The target was a toxin from Zetaproteobacteria.

Target sequence: MPACKVKLSDLAVADLVNIENYTAKTWGEAQADKYLAQLEQRINWLAGHVQLGRSREDIEYGLFSFPEGHHIVFYRLNGSLLEVARILHESMDVTQQLSS

Starting antibody Fv, numbered sequentially along each chain: VH: EVKLLESGGGLVQPGGSQKLSCAASGFDFEFHILSWVRQAPGKGLEWIGEINQDNSTANYTPSLKDKFIISRDNAKNTLYLQMSKVRSEDTALYYCARLGLVRKNYWGQGTTLTVSS VL: DIVMTQAAFSNPVTLGTSASISCRSSKSLQSGNLASYLYWYLQKPGQSPQLLIYQTKYRASGVPDRFSSSGSGTDFTLRISRVEAEDVGVYYCAQHYGIPITFGGGTKLEIK

Computed backbone of the complex, before any changes:
């Protein structure tokens, strides 16, 4: 399968920054480094495996999700782009987070 | 620890060919897009191109597309740059890079290609 | 191709004062809700480039808080408060928005 190019939304970048800050404060810089690398690796992997995500048309037309660690990556496909919409903690109310 | 190590530079005559290598370690190589960037002596940075995770698609700076071929071997954790029909303007320090989405990217120390008769 | 423009030199700065480096793109680096893909790199003498700022305003890992960046659309500024001797080098802006990725020509920061 041809790989998509990845682009992050402003909110997704903020999500990653917040995840890094929380993990570093709670578990230390080394753990934050490792966990952020895992999230990035998953997102890069998704660019070549876009079909493996779960359809989330229950939230928004054309939206997909895929879990990694304690977070869920929400993304859209736009031609050859994988647009990451949000990266949310698995316990969050997804409808409220994505509608804001 | 992420490491990128370029090799294969040296002296090449105009019109010649050369293949550069970048050995990667410390990360899951197959999950990452990888890039080549070069810097001519006393000049700025020029992105050459990138190769996707499964070696199926490469993007290039348009002026370099017909001269340079980027490839990768995921079994060997190695990125390659095949150069043909080199000219004196191709004299540069060639960097291998993993240009991440956020927070970090990683660069090798580069390998020098000198095109001289 | 998106052209990134920087002046080749900044005015030499006195240690402990502030410096600003400007960058302009030939095309807006913002599209809808997508992040602005403007990056800043520092290349110290004899070293590989190192990432300072990603996506316009975020400091890369390990970068001191005296580095900050702002901008939108086509105009971007890197600010360095309390310049230190180790800040000497060439500063490149780059856009990762389109293909090809393109760098500015670099701005050399010098200490008086």
């Amino acid at each position: 399968m041809p790989a998509c190019k990845v682009k992050l939304s402003d909110l997704a970048v903020a999500d990653l920054v917040n995840i890094e800050n929380y993990t570093a404060k709670t578990w230390g810089e080394a753990q934050a480094d490792k966990y952020l690398a895992q999230l990035e690796q998953r997102i890069n992997w998704l660019a070549g495996h876009v079909q493996l995500g779960r359809s989330r048309e229950d939230i928004e037309y054309g939206l997909f999700s895929f879990p990694e660690g304690h977070h869920i990556v929400f993304y859209r496909l736009n031609g050859s782009l994988l647009e990451v919409a949000r990266i949310l903690h698995e316990s969050m109310d997804v409808t409220q987070q994505l509608s804001s | 620890e992420v490491k990128l190590l370029e090799s294969g530079g040296g002296l090449v005559q105009p019109g010649g060919s050369q293949k550069l290598s970048c050995a990667a370690s410390g990360f899951d190589f197959e999950f990452h897009i990888l890039s080549w960037v070069r810097q001519a002596p006393g000049k700025g940075l020029e992105w050459i191109g990138e190769i996707n995770q499964d070696n199926s698609t490469a993007n290039y700076t348009p002026s370099l597309k017909d001269k340079f071929i980027i490839s990768r071997d995921n079994a060997k954790n190695t990125l390659y740059l095949q150069m043909s029909k080199v000219r004196s303007e191709d004299t540069a320090l060639y960097y291998c890079a993993r240009l991440g989405l956020v927070r970090k990217n990683y660069w090798g120390q580069g390998t020098t290609l000198t095109v001289s008769s | 191709d998106i052209v990134m423009t920087q002046a080749a030199f900044s005015n030499p700065v006195t240690l402990g004062t502030s410096a600003s480096i400007s960058c302009r793109s030939s095309k807006s680096l913002q599209s809808g809700n997508l992040a602005s893909y403007l990056y800043w790199y520092l290349q110290k003498p004899g070293q590989s480039p190192q990432l300072l700022i990603y996506q316009t305003k975020y400091r890369a890992s390990g970068v001191p808080d005296r580095f900050s960046s702002s901008g939108s659309g086509t105009d971007f500024t890197l600010r360095i408060s309390r310049v230190e001797a180790e800040d000497v080098g060439v500063y490149y802006c780059a856009q990762h928005y389109g293909i090809p990725i393109t760098f500015g020509g670099g701005t050399k920061l010098e200490i008086k």

All structures and outcomes here were computed, and no binding was measured.

## Trial 1

Heavy F27→D + light N33→I + light Y58→F was predicted to be neutral, leaving the starting design as the incumbent. Light F58 lay against target V13 and V17 as tyrosine had, and light I33 kept the backbone hydrogen bond to target D10. Heavy D27 lost only a marginal contact.

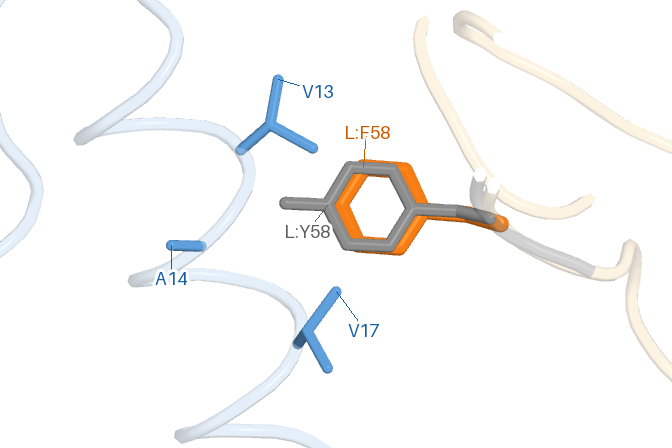
Light Y58→F beside target V13, A14 and V17, with the old side chain gray, the new one orange and target residues blue. The close-ups each come from a single predicted structure, whose polar contacts are dashed; the text counts only contacts that most of the models share.

## Trial 2

Heavy L101→M + light S31→D scored above the start and became the incumbent. The flexible methionine in CDR-H3 kept leucine's contacts with target V6, E40 and I43 and also reached N44, while heavy D28 gained a hydrogen bond to target Q41. Light D31 made no lasting contact, but neither swap was tested alone.

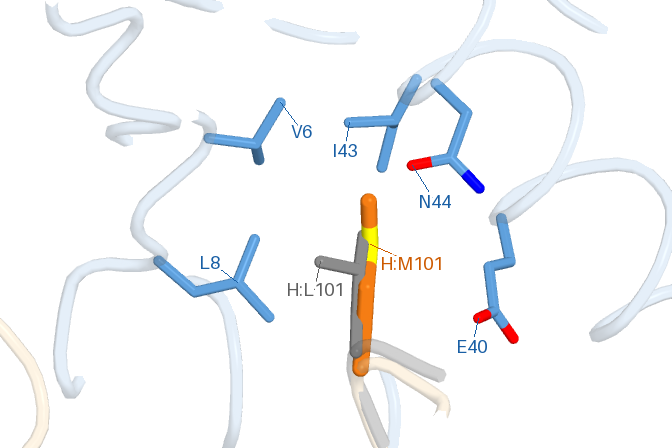
Heavy L101→M among target V6, L8, E40, I43 and N44.

## Trial 3

Heavy D28→E + light L34→P + light S36→Y was strongly disfavored by the calculation. Light P34 lost leucine's packing against target K7 and E83, and its neighbors lost backbone hydrogen bonds to target L8 and D10, suggesting a distorted CDR-L1. Heavy E28 also let go of target Q41.

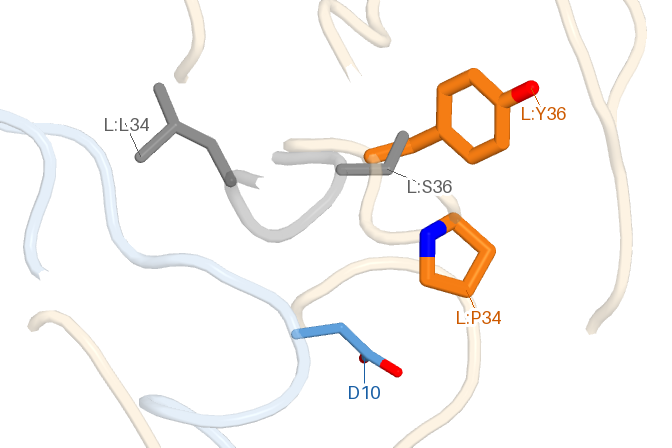
Light L34→P + light S36→Y near target D10, with the old binder laid onto the new pose.

## Trial 4

With heavy G100→R + light A35→L + light Y97→D, predicted affinity was higher, and all three swaps entered the incumbent. The pose shifted. Heavy R100 formed a salt bridge with target D33, which glycine could not do, and light D97 paired with target K5 and K7. Light L35 kept alanine's backbone bond to target L8 and added packing across L8, S9, D10 and V13. Any of these gains could have contributed.

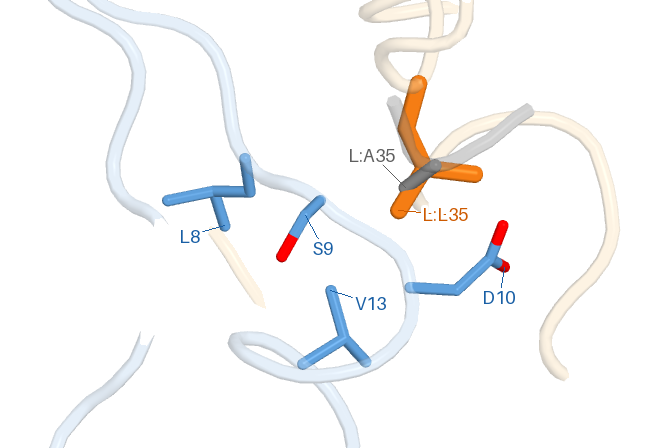
Light A35→L against target L8, S9, D10 and V13.

## Trial 5

Heavy H32→S + heavy Q53→P scored level with the incumbent and was not kept. The small serine only grazed target A37, where histidine had rested, and proline took over glutamine's contact with target Q41. Neither original side chain seemed essential.

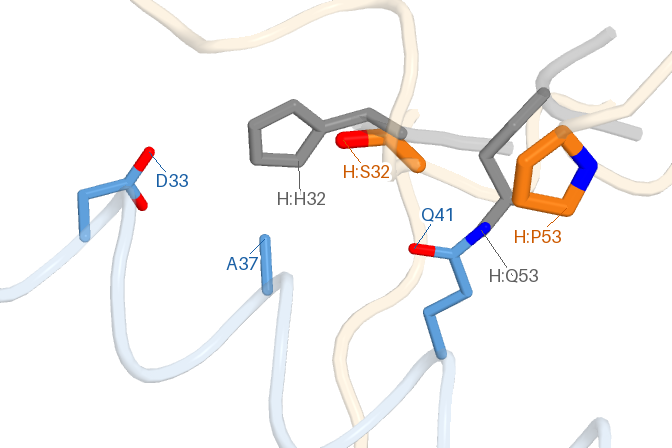
Heavy H32→S + heavy Q53→P near target D33, A37 and Q41.

## Trial 6

Light L29→S + light Y58→N was predicted to be deleterious. Asparagine lost the ring's cover over target V13 and the hydrogen bond to target D10. Light S29 lost a backbone bond to target K7, and the salt bridges that light D31 had by then formed with target K5 and K7 disappeared.

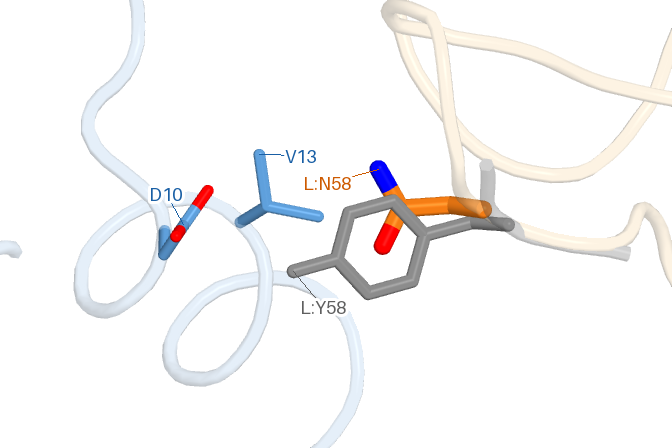
Light Y58→N beside target D10 and V13.

## Trial 7

Heavy R98→P + heavy R100→S + light D97→R scored far below the incumbent. Both heavy-chain salt bridges to target D33 vanished, and the pose moved. Light R97 put a positive charge where aspartate had paired with target K5 and K7, so charge matching probably suffered on both chains.

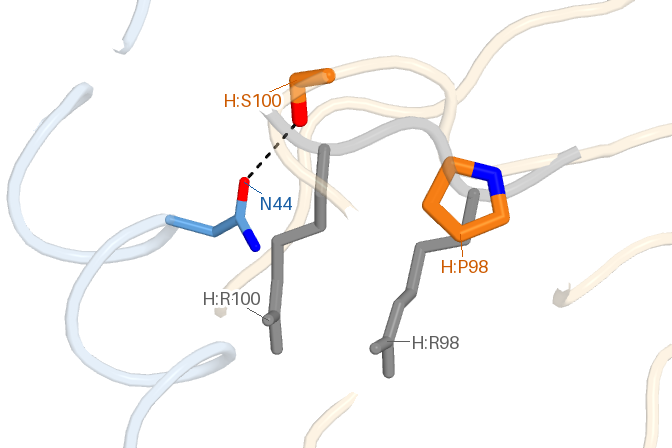
Heavy R100→S + heavy R98→P with target N44, the old binder laid onto the new pose.

## Trial 8

Heavy M101→P + light Y37→F + light Y58→G was predicted to destabilize the complex severely. Proline, which has no amide hydrogen, lost the backbone bond to target E40, along with methionine's packing against L8 and I43. Light G58 abandoned target D10 and V13, and light F37 lacked the hydroxyl that had bonded to the target V6 backbone.

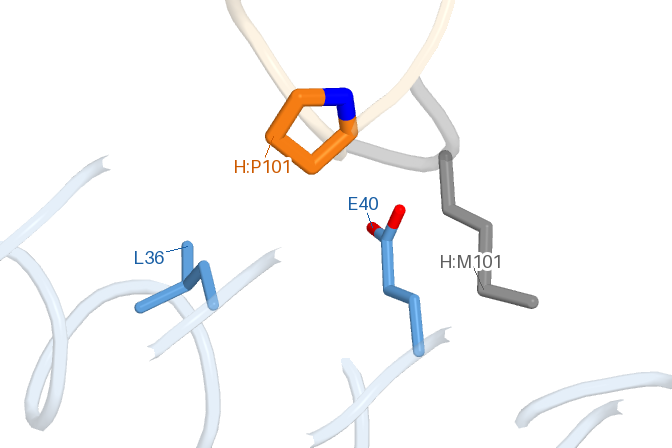
Heavy M101→P near target L36 and E40, with the old binder laid onto the new pose.

## Trial 9

Heavy M101→L + light Y37→F left predicted affinity about unchanged and was set aside. Leucine preserved the backbone bond to target E40, and phenylalanine traded the hydrogen bond to target V6 for added packing against L8. This pointed to the proline or glycine as the likelier cause of the previous loss.

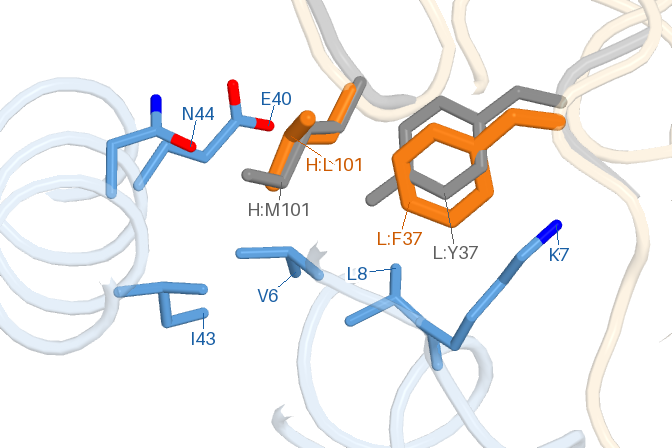
Heavy M101→L + light Y37→F with target V6, K7, L8, E40, I43 and N44.

## Trial 10

The calculation was indifferent to heavy V102→I + light Y58→F, so the incumbent stayed. Isoleucine covered target V13 and L16 as valine had. Light F58 gave up the hydrogen bond to target D10 but stayed on V13, suggesting that the ring mattered more than its hydroxyl.

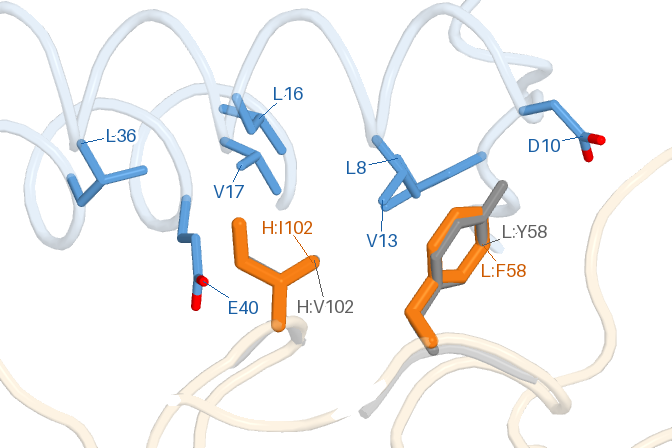
Heavy V102→I + light Y58→F with target L8, D10, V13, L16, V17, L36 and E40.

## Trial 11

Heavy F31→I + heavy H32→S + light Y37→W was favored by the calculation and became the incumbent. Heavy I31 lay against target A37 and Q38 rather than K34 and Q38, taking up the A37 contact that heavy S32 vacated. Light W37, whose ring NH can donate a hydrogen bond, retained tyrosine's contacts with target V6 and K7. Such similar contacts did not clearly explain the gain.

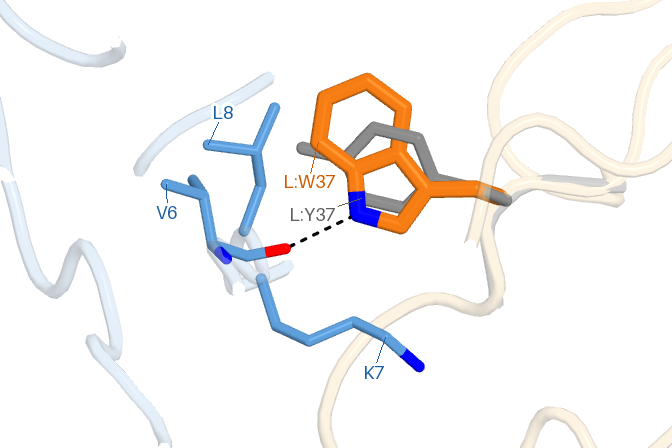
Light Y37→W against target V6, K7 and L8.

## Trial 12

Predicted affinity was lower with heavy I31→Y + heavy R100→P. In the incumbent, heavy R100 bridged target E20, D33 and E40, whereas proline engaged none of this acidic cluster, a plausible cause of the drop. The bulkier heavy Y31 also moved off target A37 toward Q41.

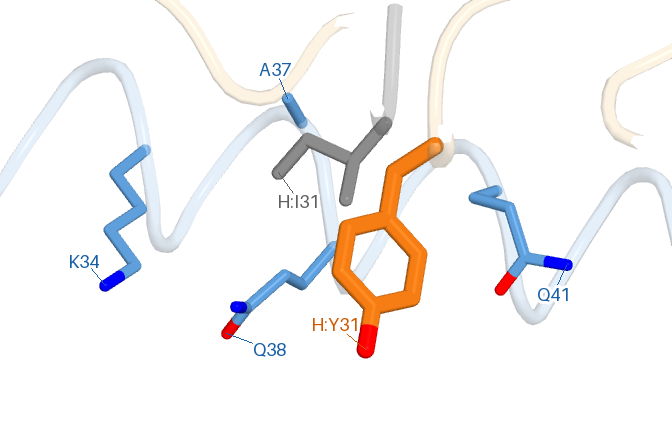
Heavy I31→Y near target K34, A37, Q38 and Q41.

## Trial 13

Heavy Q53→D + heavy M101→L + light D97→H scored below the incumbent. Histidine replaced the salt bridges to target K5 and K7 with hydrogen bonds, probably a poorer match for lysines. Heavy L101 lost the backbone bond to target E40 this time, and a new hydrogen bond from heavy D53 to target Q41 apparently did not compensate.

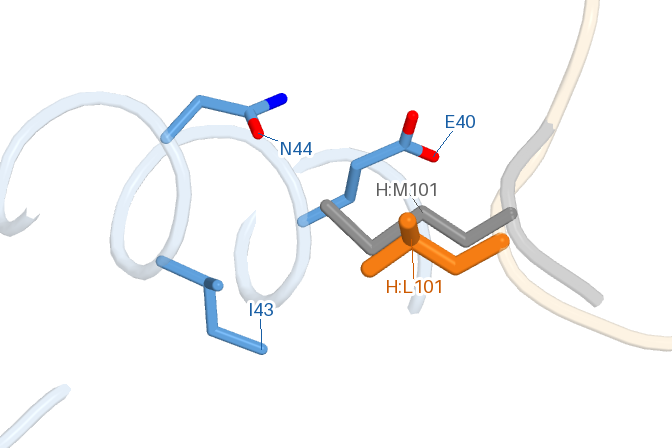
Heavy M101→L beside target E40, I43 and N44.

## Trial 14

Heavy F27→L + heavy K104→L + light K57→A was predicted to be highly deleterious. The variant could not be placed reliably on the target, so its contacts were unknown. In the incumbent, heavy K104 had paired with target E29 and light K57 with target D10, and removing both charges may have been responsible.

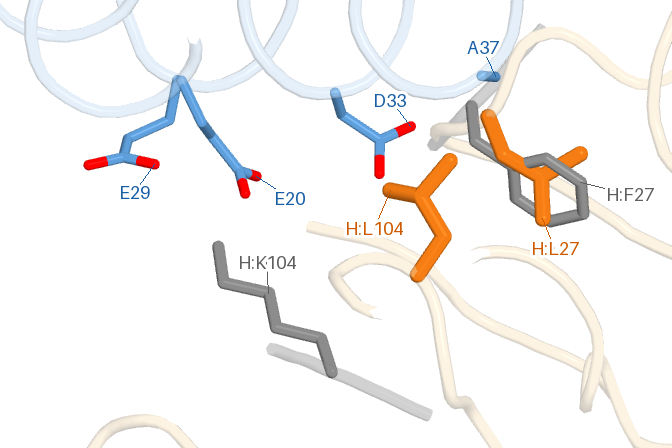
Heavy K104→L + heavy F27→L near target E20, E29, D33 and A37, with the variant laid onto the earlier design's pose.

## Trial 15

For heavy I31→E + light Y58→F, predicted affinity was much lower. Glutamate left target A37 and Q38 for Q41, heavy R98 and R100 lost their salt bridges to target D33, and R100 also lost target E20. Light F58 had appeared in neutral trials, so the likelier culprit was a carboxylate placed against a small nonpolar spot on an acid-bearing helix.

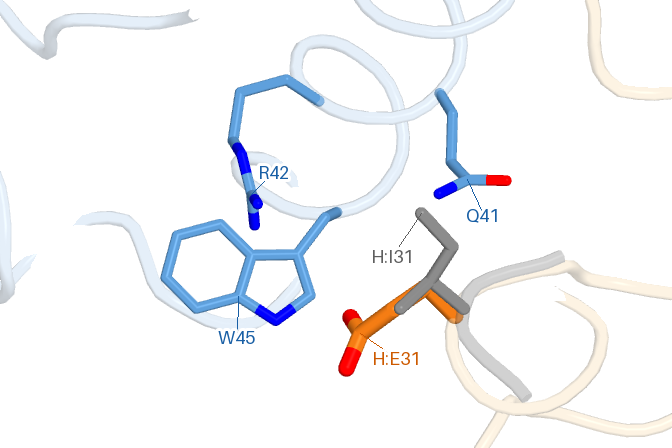
Heavy I31→E near target Q41, R42 and W45, with the old binder laid onto the new pose.

## Trial 16

Light N33→D + light Y54→L was predicted to destabilize the complex. Light residue 33 had no lasting contact before or after, and the framework tyrosine had only brushed target V13 and V17, so direct contacts explained little. Farther away, heavy R100 lost its salt bridge to target E20.

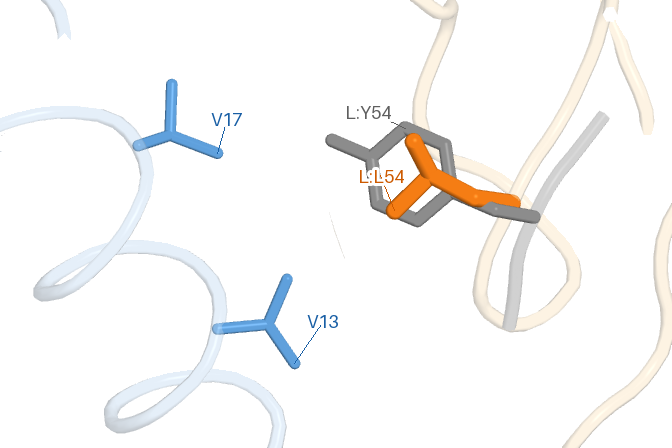
Light Y54→L near target V13 and V17.

## What the target wants

The best design came from trial 11 and scored far above the start, with a confidently predicted interface. It carried heavy F31→I + H32→S + G100→R + L101→M and light S31→D + A35→L + Y37→W + Y97→D.

Final sequence: VH: EVKLLESGGGLVQPGGSQKLSCAASGFDFEISILSWVRQAPGKGLEWIGEINQDNSTANYTPSLKDKFIISRDNAKNTLYLQMSKVRSEDTALYYCARLRMVRKNYWGQGTTLTVSS VL: DIVMTQAAFSNPVTLGTSASISCRSSKSLQDGNLLSWLYWYLQKPGQSPQLLIYQTKYRASGVPDRFSSSGSGTDFTLRISRVEAEDVGVYYCAQHDGIPITFGGGTKLEIK

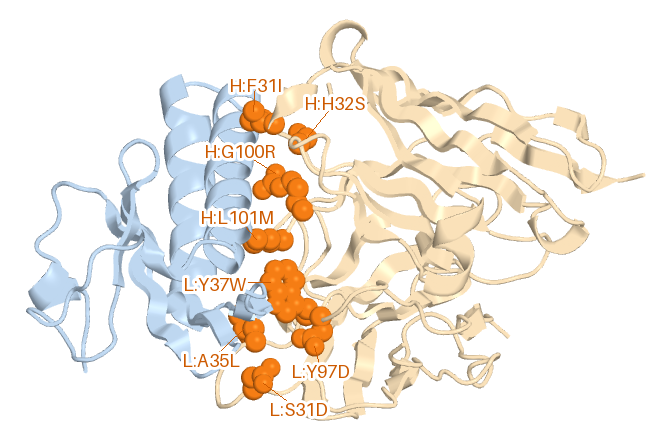
The final complex, with the target pale blue, the binder pale orange and side chains that differ from the start as orange spheres.

The predictions favored matching charge on both chains. Basic residues at heavy 98, 100, 103 and 104 faced the target's acidic E20, E29, D33 and E40, and light K57 met target D10. Aspartates at light 31 and 97 answered target K5 and K7.

They also favored nonpolar packing: isoleucine at heavy 31 against target A37, methionine or leucine at heavy 101 near target E40 and I43, and valine or isoleucine at heavy 102 over target V13 and L16. On the light chain, leucines at 34 and 35 and an aromatic ring at 37 followed target V6 through D10, supported by hydrogen bonds to its backbone, while a ring at 58 covered target V13.

Although swaps were always tested in combination, the predictions argued against removing or reversing the paired charges, putting glutamate at heavy 31, replacing the light 58 ring with a small residue, and placing proline at light 34 or heavy 98, 100 or 101.